The target was YchA, a bacterial protein.

Target sequence: MSFPYAGEWLTEDEIRAVLDAVHDAVRSICYQVAEDARRIRAALTTTGQTLLTRQTRRFRLVVKESDHPCWLDEDDENLPVVLDAIVNRGARFSSVEMYLVSDCIEHILSCGLACDVLRIPDEPPRRWFDRGVLREVVREARTEIRSMADALAKIRK

Starting binder sequence: SRDIIRSVAKIFVEFVESGDEDEDEYLLGIVAYLLELYEYVDDSEEKEVLKKLLDKFVEVLKSGSPESRYVFTYFLLKFAAEIE

Co-folded model of the target and the binder:
Amino acid sequence: MSFPYAGEWLTEDEIRAVLDAVHDAVRSICYQVAEDARRIRAALTTTGQTLLTRQTRRFRLVVKESDHPCWLDEDDENLPVVLDAIVNRGARFSSVEMYLVSDCIEHILSCGLACDVLRIPDEPPRRWFDRGVLREVVREARTEIRSMADALAKIRK
Amino acid sequence: SRDIIRSVAKIFVEFVESGDEDEDEYLLGIVAYLLELYEYVDDSEEKEVLKKLLDKFVEVLKSGSPESRYVFTYFLLKFAAEIE
């Protein structure tokens, strides 16, 4: 309660005018919050859809959004930046999964995860993962191929 | 204690899902409801959650900034979703 005794200092008309002004301000904010909520809720609602598929020399890269909500803590310093991008730049916010799939055997060779990814429509997907994550996912795929080749060599007779 | 948070989240979710511009009185009702709950709730954890919601709304009123409004909206959406 920020003003418990305002009524003793104001006329009935002045009290009514203050309450009307507060009501109008709150009503104006309600409209704006409703619009923001629709955009923010939509940007946080994910279905696990495929975001891109790209053929490389040995692998098919499949990138999917997570189908689970991704929330920042209320005191996260990045929160205002993320929300501004959602409301004003059409951004989406989710975890993003990367899969490297063998063309030859249609098998998942490796996967990577990036949490808390802000996807702005005009920005390239390479910004979703840092280079270390990308490099490790490729290394794991090569190791998986070698392991499978070794296993097949033992079976070949 | 979680019943109060669920009640606030339900009201907000119904407001967001209505999509009706004539339903903006739900948000005003939410603020009035939060003020009432704060006065009657005696559990310290619930009171702290309600205080955070009220503080963020006060920041929207004081600053008028889009940033504070987005944060308030996000906080309400987050608590609505935590039940799921």
């Amino acid at each position: 309660m920020s003003f418990p005794y305002a009524g003793e200092w104001l006329t009935e008309d002045e009290i009514r005018a203050v309450l009307d002004a507060v009501h109008d301000a709150v009503r104006s904010i309600c409209y704006q919050v409703a619009e923001d909520a629709r955009r923010i809720r939509a940007a946080l609602t994910t279905t696990g859809q495929t975001l891109l598929t790209r053929q490389t020399r040995r692998f098919r890269l499949v990138v999917k959004e997570s189908d689970h909500p991704c929330w920042l803590d209320e005191d996260d310093e990045n929160l205002p930046v993320v929300l501004d991008a959602i409301v004003n730049r059409g951004a989406r916010f989710s975890s993003v999964e990367m899969y490297l799939v063998s063309d030859c055997i249609e098998h998942i060779l490796s996967c990577g995860l990036a949490c808390d990814v802000l996807r702005i429509p005009d920005e390239p997907p390479r910004r979703w993962f840092d280079r270390g994550v990308l490099r490790e996912v490729v290394r794991e795929a090569r190791t998986e191929i070698r392991s499978m080749a070794d296993a097949l060599a033992k079976i070949r007779k | 204690s979680r019943d109060i948070i669920r009640s606030v989240a339900k009201i907000f979710v119904e407001f967001v899902e209505s999509g009706d511009e004539d339903e903006d009185e739900y948000l005003l009702g939410i603020v009035a409801y939060l003020l009432e709950l704060y006065e009657y709730v005696d559990d310290s954890e619930e009171k702290e959650v309600l205080k955070k919601l009220l503080d963020k709304f006060v920041e929207v009123l004081k600053s008028g900034s889009p940033e504070s409004r987005y944060v308030f909206t996000y906080f309400l959406l987050k608590f609505a979703a935590e039940i799921e």

All structures were computed, and every statement about binding rests on a prediction of the interface rather than on a measurement.

## Variant 1

Grafting Phe12 to Glu, Asp20 to Glu, Glu67 to Gln and Arg69 to Gln onto the starting binder loosened its predicted grip on the target. In the parent, Arg69 on helix 4 formed a salt bridge with target Asp36, hydrogen bonded to Gln32 and lay against Val33. Glu67 rested on target Pro80, while binder Phe12 and Asp20 made no stable contact. The variant could not be placed reliably, so its contacts were unknown. Glutamine lacks the charge needed to pair with Asp36, which offered one plausible explanation. The parent was kept.

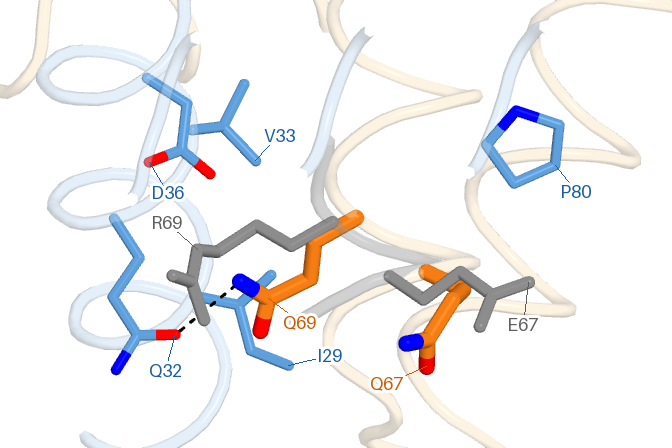
Arg69 to Gln and Glu67 to Gln near target Gln32, Val33, Asp36 and Pro80, with old side chains in gray, new ones in orange and target residues in blue. Dashes in these pictures mark polar contacts in a single prediction; some don't hold up in repeat predictions, and the text doesn't count them.

## Variant 2

Adding Ser7 to Ala and Leu27 to Met made no appreciable difference to predicted binding. Binder position 7, on helix 1, had no lasting contact in either form. On helix 2, Leu27 had touched target Cys30 and Val33, whereas methionine retained only Cys30. This exchange of similarly sized hydrophobic residues appeared to be tolerated, but it was not carried forward.

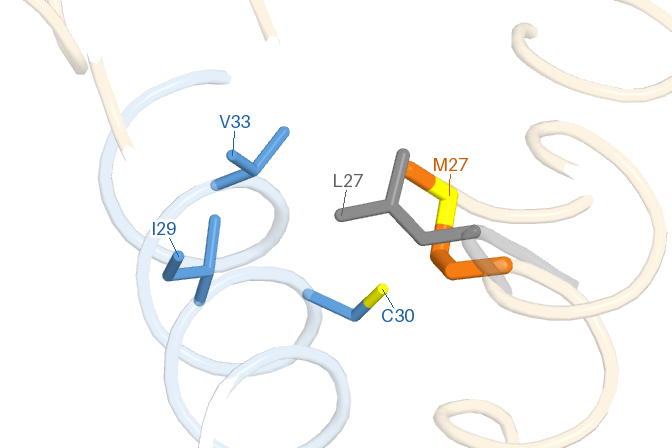
Leu27 to Met beside target Ile29, Cys30 and Val33.

## Variant 3

With Arg69 to His, Tyr74 to Ile and Leu77 to Arg, the modelled grip was looser than before. All three mutations lay on helix 4. The parent's Tyr74 sat among target Leu44, Trp71, Leu79 and Leu83 and hydrogen bonded to the backbone of Leu72, while its Leu77 met target Ala37, Ile40, Arg41 and Trp71. No dependable pose emerged. Isoleucine could not supply that hydrogen bond, histidine was a poor substitute in the salt bridge to target Asp36, and arginine brought charge to a largely nonpolar patch. Any of these might have been responsible, and the parent stood.

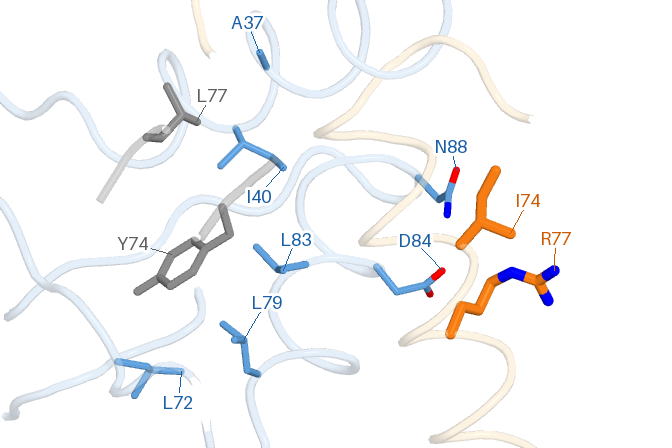
Tyr74 to Ile and Leu77 to Arg, overlaid on the parent's pose, near target Ala37, Ile40, Leu72, Leu79 and Leu83.

## Variant 4

The binder with Glu17 to Asp, Val60 to Ala, Tyr70 to Ser and Thr73 to Ala was expected to bind about as avidly as the parent, although its placement was uncertain. In the parent, Glu17 paired with target Arg41, Val60 touched Ile29, and Thr73 nestled among Val33, Asp36, Ala37 and Ile40. Binder Tyr70 spanned target Asp36, Leu83, Asp84 and Val87 and hydrogen bonded to Asn88. These contacts did not explain why shortening every one of the side chains cost so little. The variant was set aside.

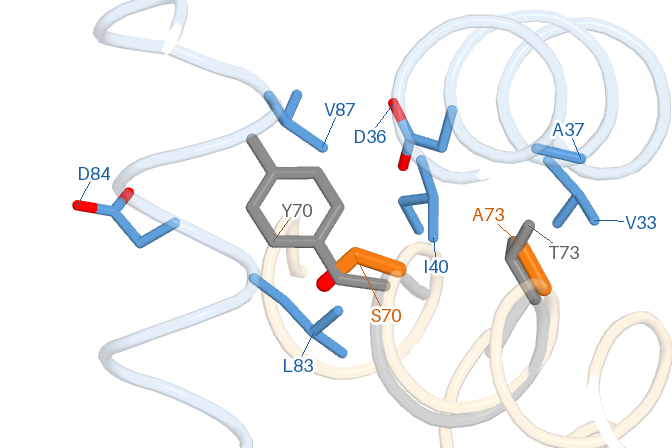
Tyr70 to Ser and Thr73 to Ala near target Val33, Asp36, Ile40, Leu83 and Val87.

## Variant 5

Introducing Glu25 to Gln, Arg69 to His and Tyr70 to Ile weakened the parent's computed hold on the target. Binder Glu25 had made no persistent contact, which directed suspicion to helix 4. Histidine is shorter than arginine and mostly uncharged, so it probably could not maintain the pairing with target Asp36, and isoleucine had no hydroxyl for Asn88. No trustworthy pose was available to confirm either loss, and the parent remained.

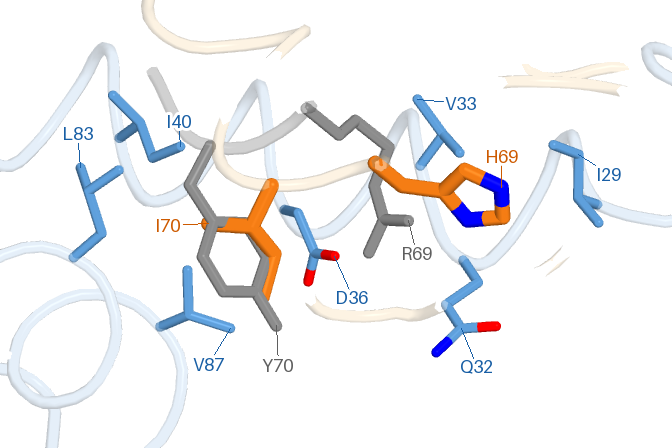
Tyr70 to Ile and Arg69 to His near target Gln32, Asp36, Leu83 and Val87.

## Variant 6

Adding Glu21 to Leu, Phe57 to Lys and Tyr70 to Trp was predicted to make binding weaker. The parent's Glu21, in a loop, lay against target Tyr31 and near the like charge of Glu35, while its Phe57, on helix 3, covered target Val26 and Ile29. The variant's position was unresolved. Any relief of charge repulsion may have been outweighed by placing lysine on that hydrophobic surface, or by fitting a bulkier ring beside target Leu83 and Val87. The mutations were discarded.

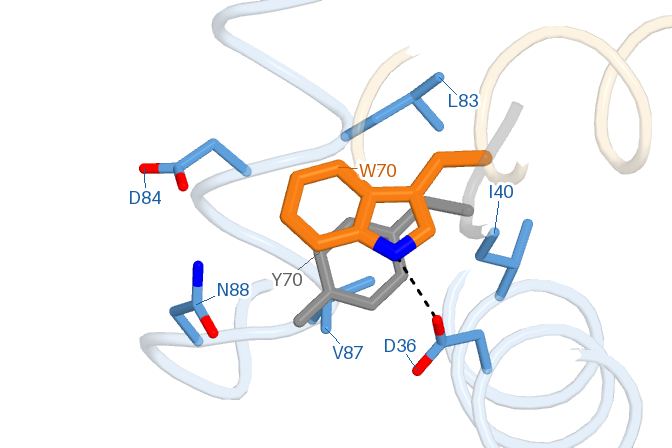
Tyr70 to Trp near target Asp36, Leu83, Asp84, Val87 and Asn88.

## Variant 7

The variant carrying Phe72 to Leu, Phe75 to Trp and Leu77 to Lys had a looser predicted grip than before. On the parent's helix 4, Phe72 touched target Val33 and Phe75 touched Glu74. The model gave no secure pose. As in variant 3, a positive charge had replaced a leucine adjoining target Ile40 and the positively charged Arg41, a likely mismatch that could not be separated from the other mutations. The parent was retained.

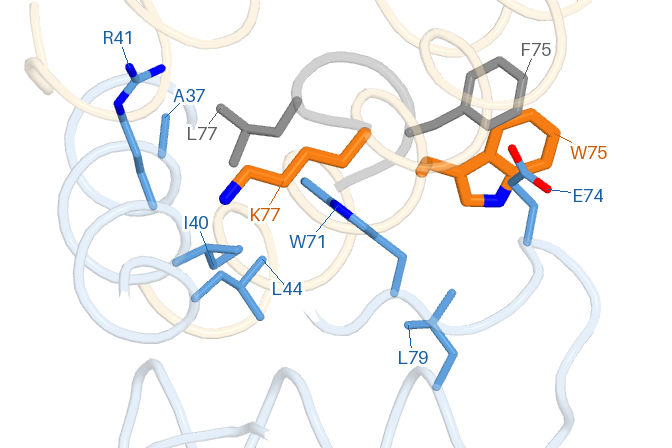
Leu77 to Lys and Phe75 to Trp, overlaid on the parent's pose, near target Ile40, Arg41, Trp71 and Glu74.

## Variant 8

The binder with Asp24 to Gly and Val71 to Lys was expected to bind more avidly than the parent. Asp24, on helix 2, had formed a salt bridge with target Arg27 and leaned on Tyr31; glycine only grazed Cys30, Tyr31 and Ala34. On helix 4, Val71 had just brushed target Leu79, Pro80 and Leu83, whereas the longer lysine settled against Pro80. Binder Lys56 also gained a salt bridge to target Glu74. These gains, or a closer approach of helix 2, may have outweighed the lost ion pair. Both mutations were carried into the new parent.

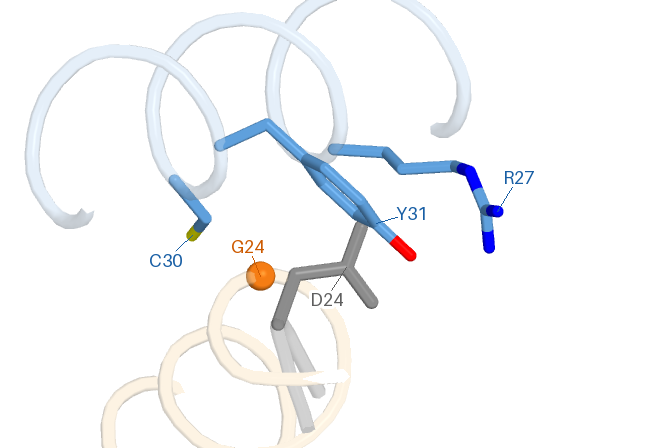
Asp24 to Gly beside target Arg27, Cys30 and Tyr31.

## Variant 9

Grafting Phe15 to Val, Val16 to Ile, Glu23 to Asp and Leu27 to Met onto this parent greatly improved its predicted grip. On helix 1, position 15 gave up its contact with target Ala34, while Ile16 fitted against Ala34, Ala37 and Arg38 in place of a backbone hydrogen bond to Arg41. Binder Asp23 preserved the salt bridge to target Arg38 and also touched Ala34. Met27 kept the contacts with target Cys30 and Val33, and binder Val31 newly reached Cys30. A snugger fit over the small target alanines was a reasonable interpretation, though no single mutation could be credited. This variant became the parent.

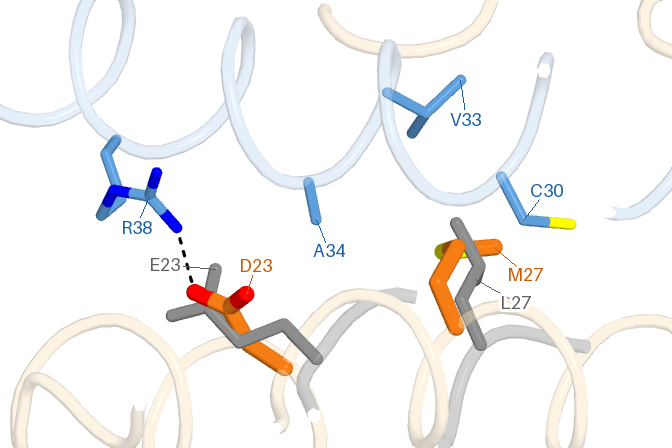
Leu27 to Met and Glu23 to Asp beside target Cys30, Val33, Ala34 and Arg38.

## Variant 10

Adding Val13 to Leu, Glu17 to Asp and Leu28 to Met made predicted binding tighter. Binder Leu13 touched target Arg41 as valine had, and Asp17 kept the salt bridge to Arg41 while packing less against it. On helix 2, Met28 retained target Val26, Arg27 and Cys30 and extended to His23. Binder Glu25 lost a hydrogen bond to target Tyr31, and Val31 left Cys30. The reach of the flexible methionine may have helped, but its effect was not isolated. All three mutations passed into the parent.

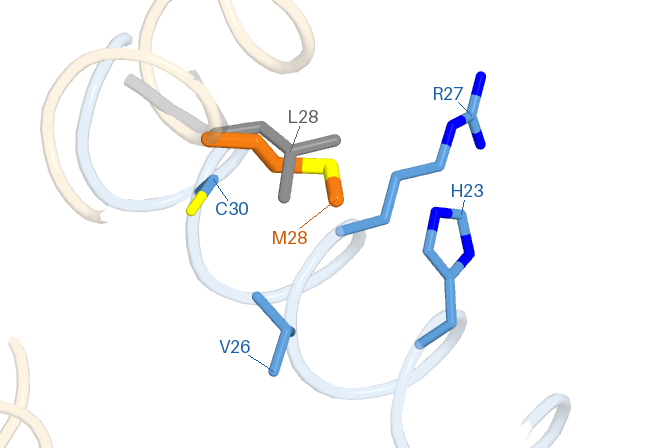
Leu28 to Met beside target His23, Val26, Arg27 and Cys30.

## Variant 11

With Asp23 to Thr, Met28 to Leu, Ser44 to Pro and Phe75 to Leu, the computed grip was essentially no tighter or looser than before. Binder Thr23 replaced the salt bridge to target Arg38 with a hydrogen bond, Leu28 lost His23 and Val26, and Leu75 kept Glu74 but lost Leu79. Binder position 44 stayed clear of the target, and Lys56 parted from target Glu74. Added contacts from binder Ile16 and Asp17 to target Arg41, and from Glu25 to Tyr31, may have compensated. The parent was unchanged.

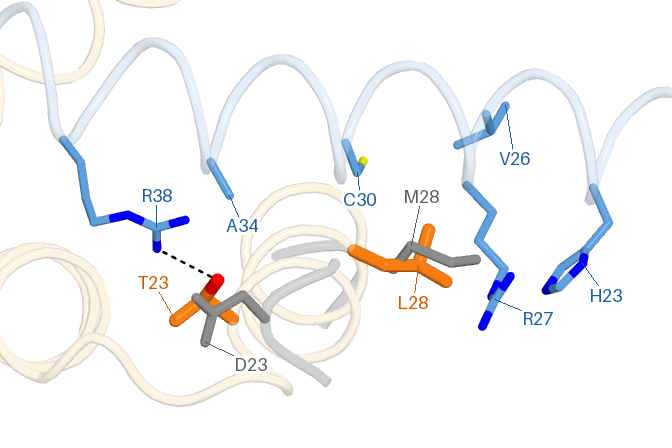
Met28 to Leu and Asp23 to Thr near target His23, Val26, Arg27, Cys30 and Arg38.

## Variant 12

The binder with Lys56 to Tyr, Arg69 to Gln and Phe72 to Ile was expected to bind far less avidly than the parent. The mutations removed the positive partners of target Glu74 and Asp36, along with an aromatic ring against Val33, and no credible pose was found. Since the salt bridge from binder Lys56 had vanished in variant 11 without evident cost, Arg69 and Phe72 seemed the likelier sources of the decline. The variant was dropped.

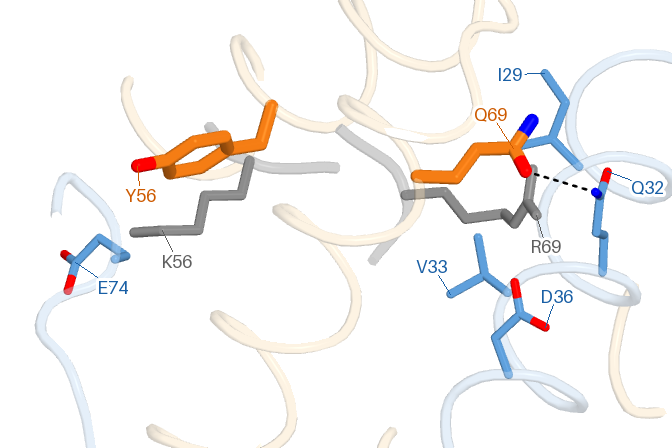
Arg69 to Gln and Lys56 to Tyr near target Gln32, Val33, Asp36 and Glu74.

## Variant 13

Introducing Val60 to Ala, Tyr70 to Ala and Phe75 to Leu sharply loosened the parent's modelled grip. Binder Ala70 retained only target Leu83, giving up Asp36, Asp84, Val87 and the hydrogen bond to Asn88. Ala60 scarcely reached target Ile29, and Leu75 again lost Leu79. Elsewhere, binder Lys52 replaced Lys56 as the partner of target Glu74, Leu61 gained Ala25, and Ile16 lost Arg38. Removal of the tyrosine ring was the most conspicuous change, although serine here had brought no clear penalty in the earlier, uncertain variant 4. The parent was kept.

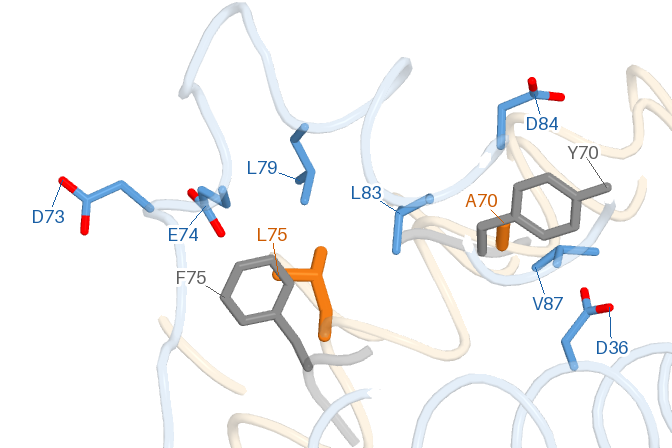
Tyr70 to Ala and Phe75 to Leu near target Asp36, Glu74, Leu79, Leu83 and Val87.

## Variant 14

Adding Gly24 to Ala, Val60 to Ala, Thr73 to Ala and Phe75 to Leu left predicted binding much the same. Binder Ala24 now rested on target Arg27 and Tyr31, while Ala73 kept Asp36 and Ala37 but lost Val33 and Ile40. Positions 60 and 75 behaved as in variant 13, and binder Lys56 again left target Glu74. Tolerance of the two shared mutations pointed to Tyr70 to Ala as the main liability in that variant, unless the other changes here had masked their cost. None was adopted.

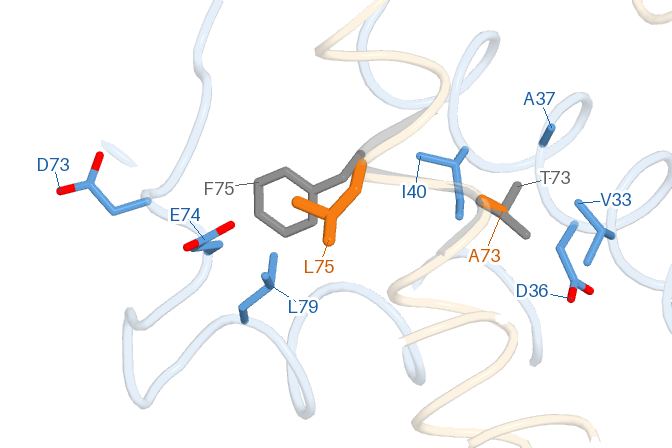
Thr73 to Ala and Phe75 to Leu near target Val33, Asp36, Ala37, Ile40, Glu74 and Leu79.

## Variant 15

The variant carrying Met27 to Leu, Lys52 to Glu, Tyr74 to Phe and Leu77 to Ala had a far looser predicted grip than before, and could not be positioned with confidence. Leucine at binder position 27 had previously reached the same target residues as methionine, and Lys52 had only skimmed target Glu74, though glutamate might repel it. Phenylalanine lacked the hydroxyl for bonding to the backbone of target Leu72, and alanine probably left a gap beside Ala37, Ile40 and Arg41. These effects could not be separated, and the parent stood.

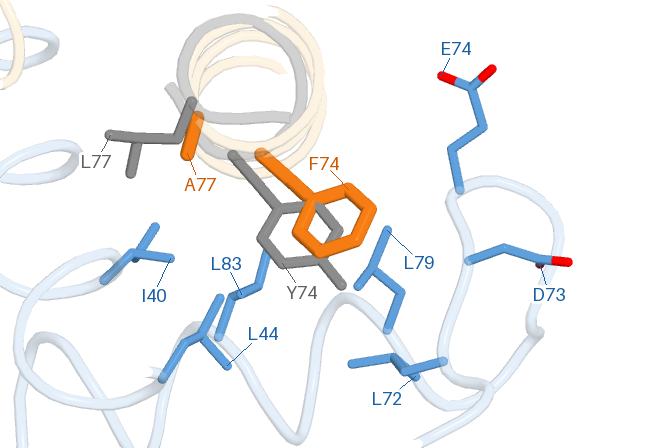
Tyr74 to Phe and Leu77 to Ala near target Ile40, Leu44, Leu72, Leu79 and Leu83.

## The resulting design

Variant 10, which accumulated the mutations of variants 8, 9 and 10, was the best overall. Its interface was modelled with confidence, and it was predicted to bind far better than the starting binder.

Final binder sequence: SRDIIRSVAKIFLEVIDSGDEDDGEYMMGIVAYLLELYEYVDDSEEKEVLKKLLDKFVEVLKSGSPESRYKFTYFLLKFAAEIE

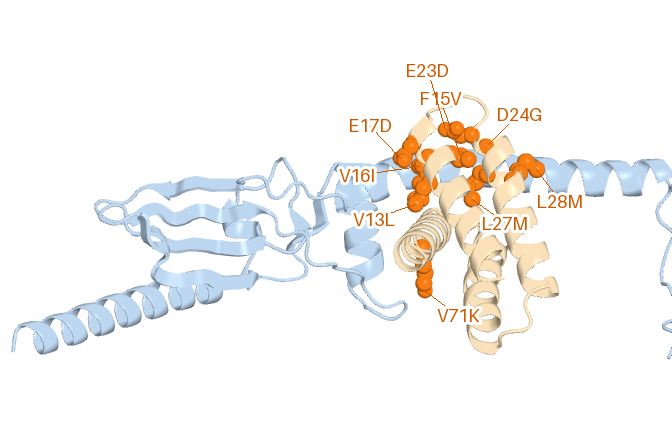
The final complex, with the target in pale blue, the binder in pale orange and side chains that differ from the start as orange spheres.

The predictions favored a binder anchored by helix 4, with arginine at position 69 for target Asp36 and Gln32, tyrosine at 74 for the hydrophobic pocket and backbone of target Leu72, and leucine at 77 against target Ala37 and Ile40. Every variant altering one of these, or binder Phe72, fared worse, though always alongside other mutations. Tyrosine at 70, spanning target Leu83 and Val87 and reaching Asn88, was also preferred, with some doubt left by the serine variant. Binder positions 60, 73 and 75 appeared to accept smaller side chains.

Around this core, the models favored hydrophobic residues at binder positions 16, 27, 28 and 57 along the target helix from His23 to Arg38, and acidic residues at 17 and 23 facing target Arg41 and Arg38, although threonine also served at 23. A small residue at binder position 24 and lysine at 71 were favored as a pair. The predictions argued against removing the charge at position 69, changing the tyrosine at 74, shrinking the leucine at 77, or placing positive charge on the hydrophobic surfaces met by positions 57 and 77.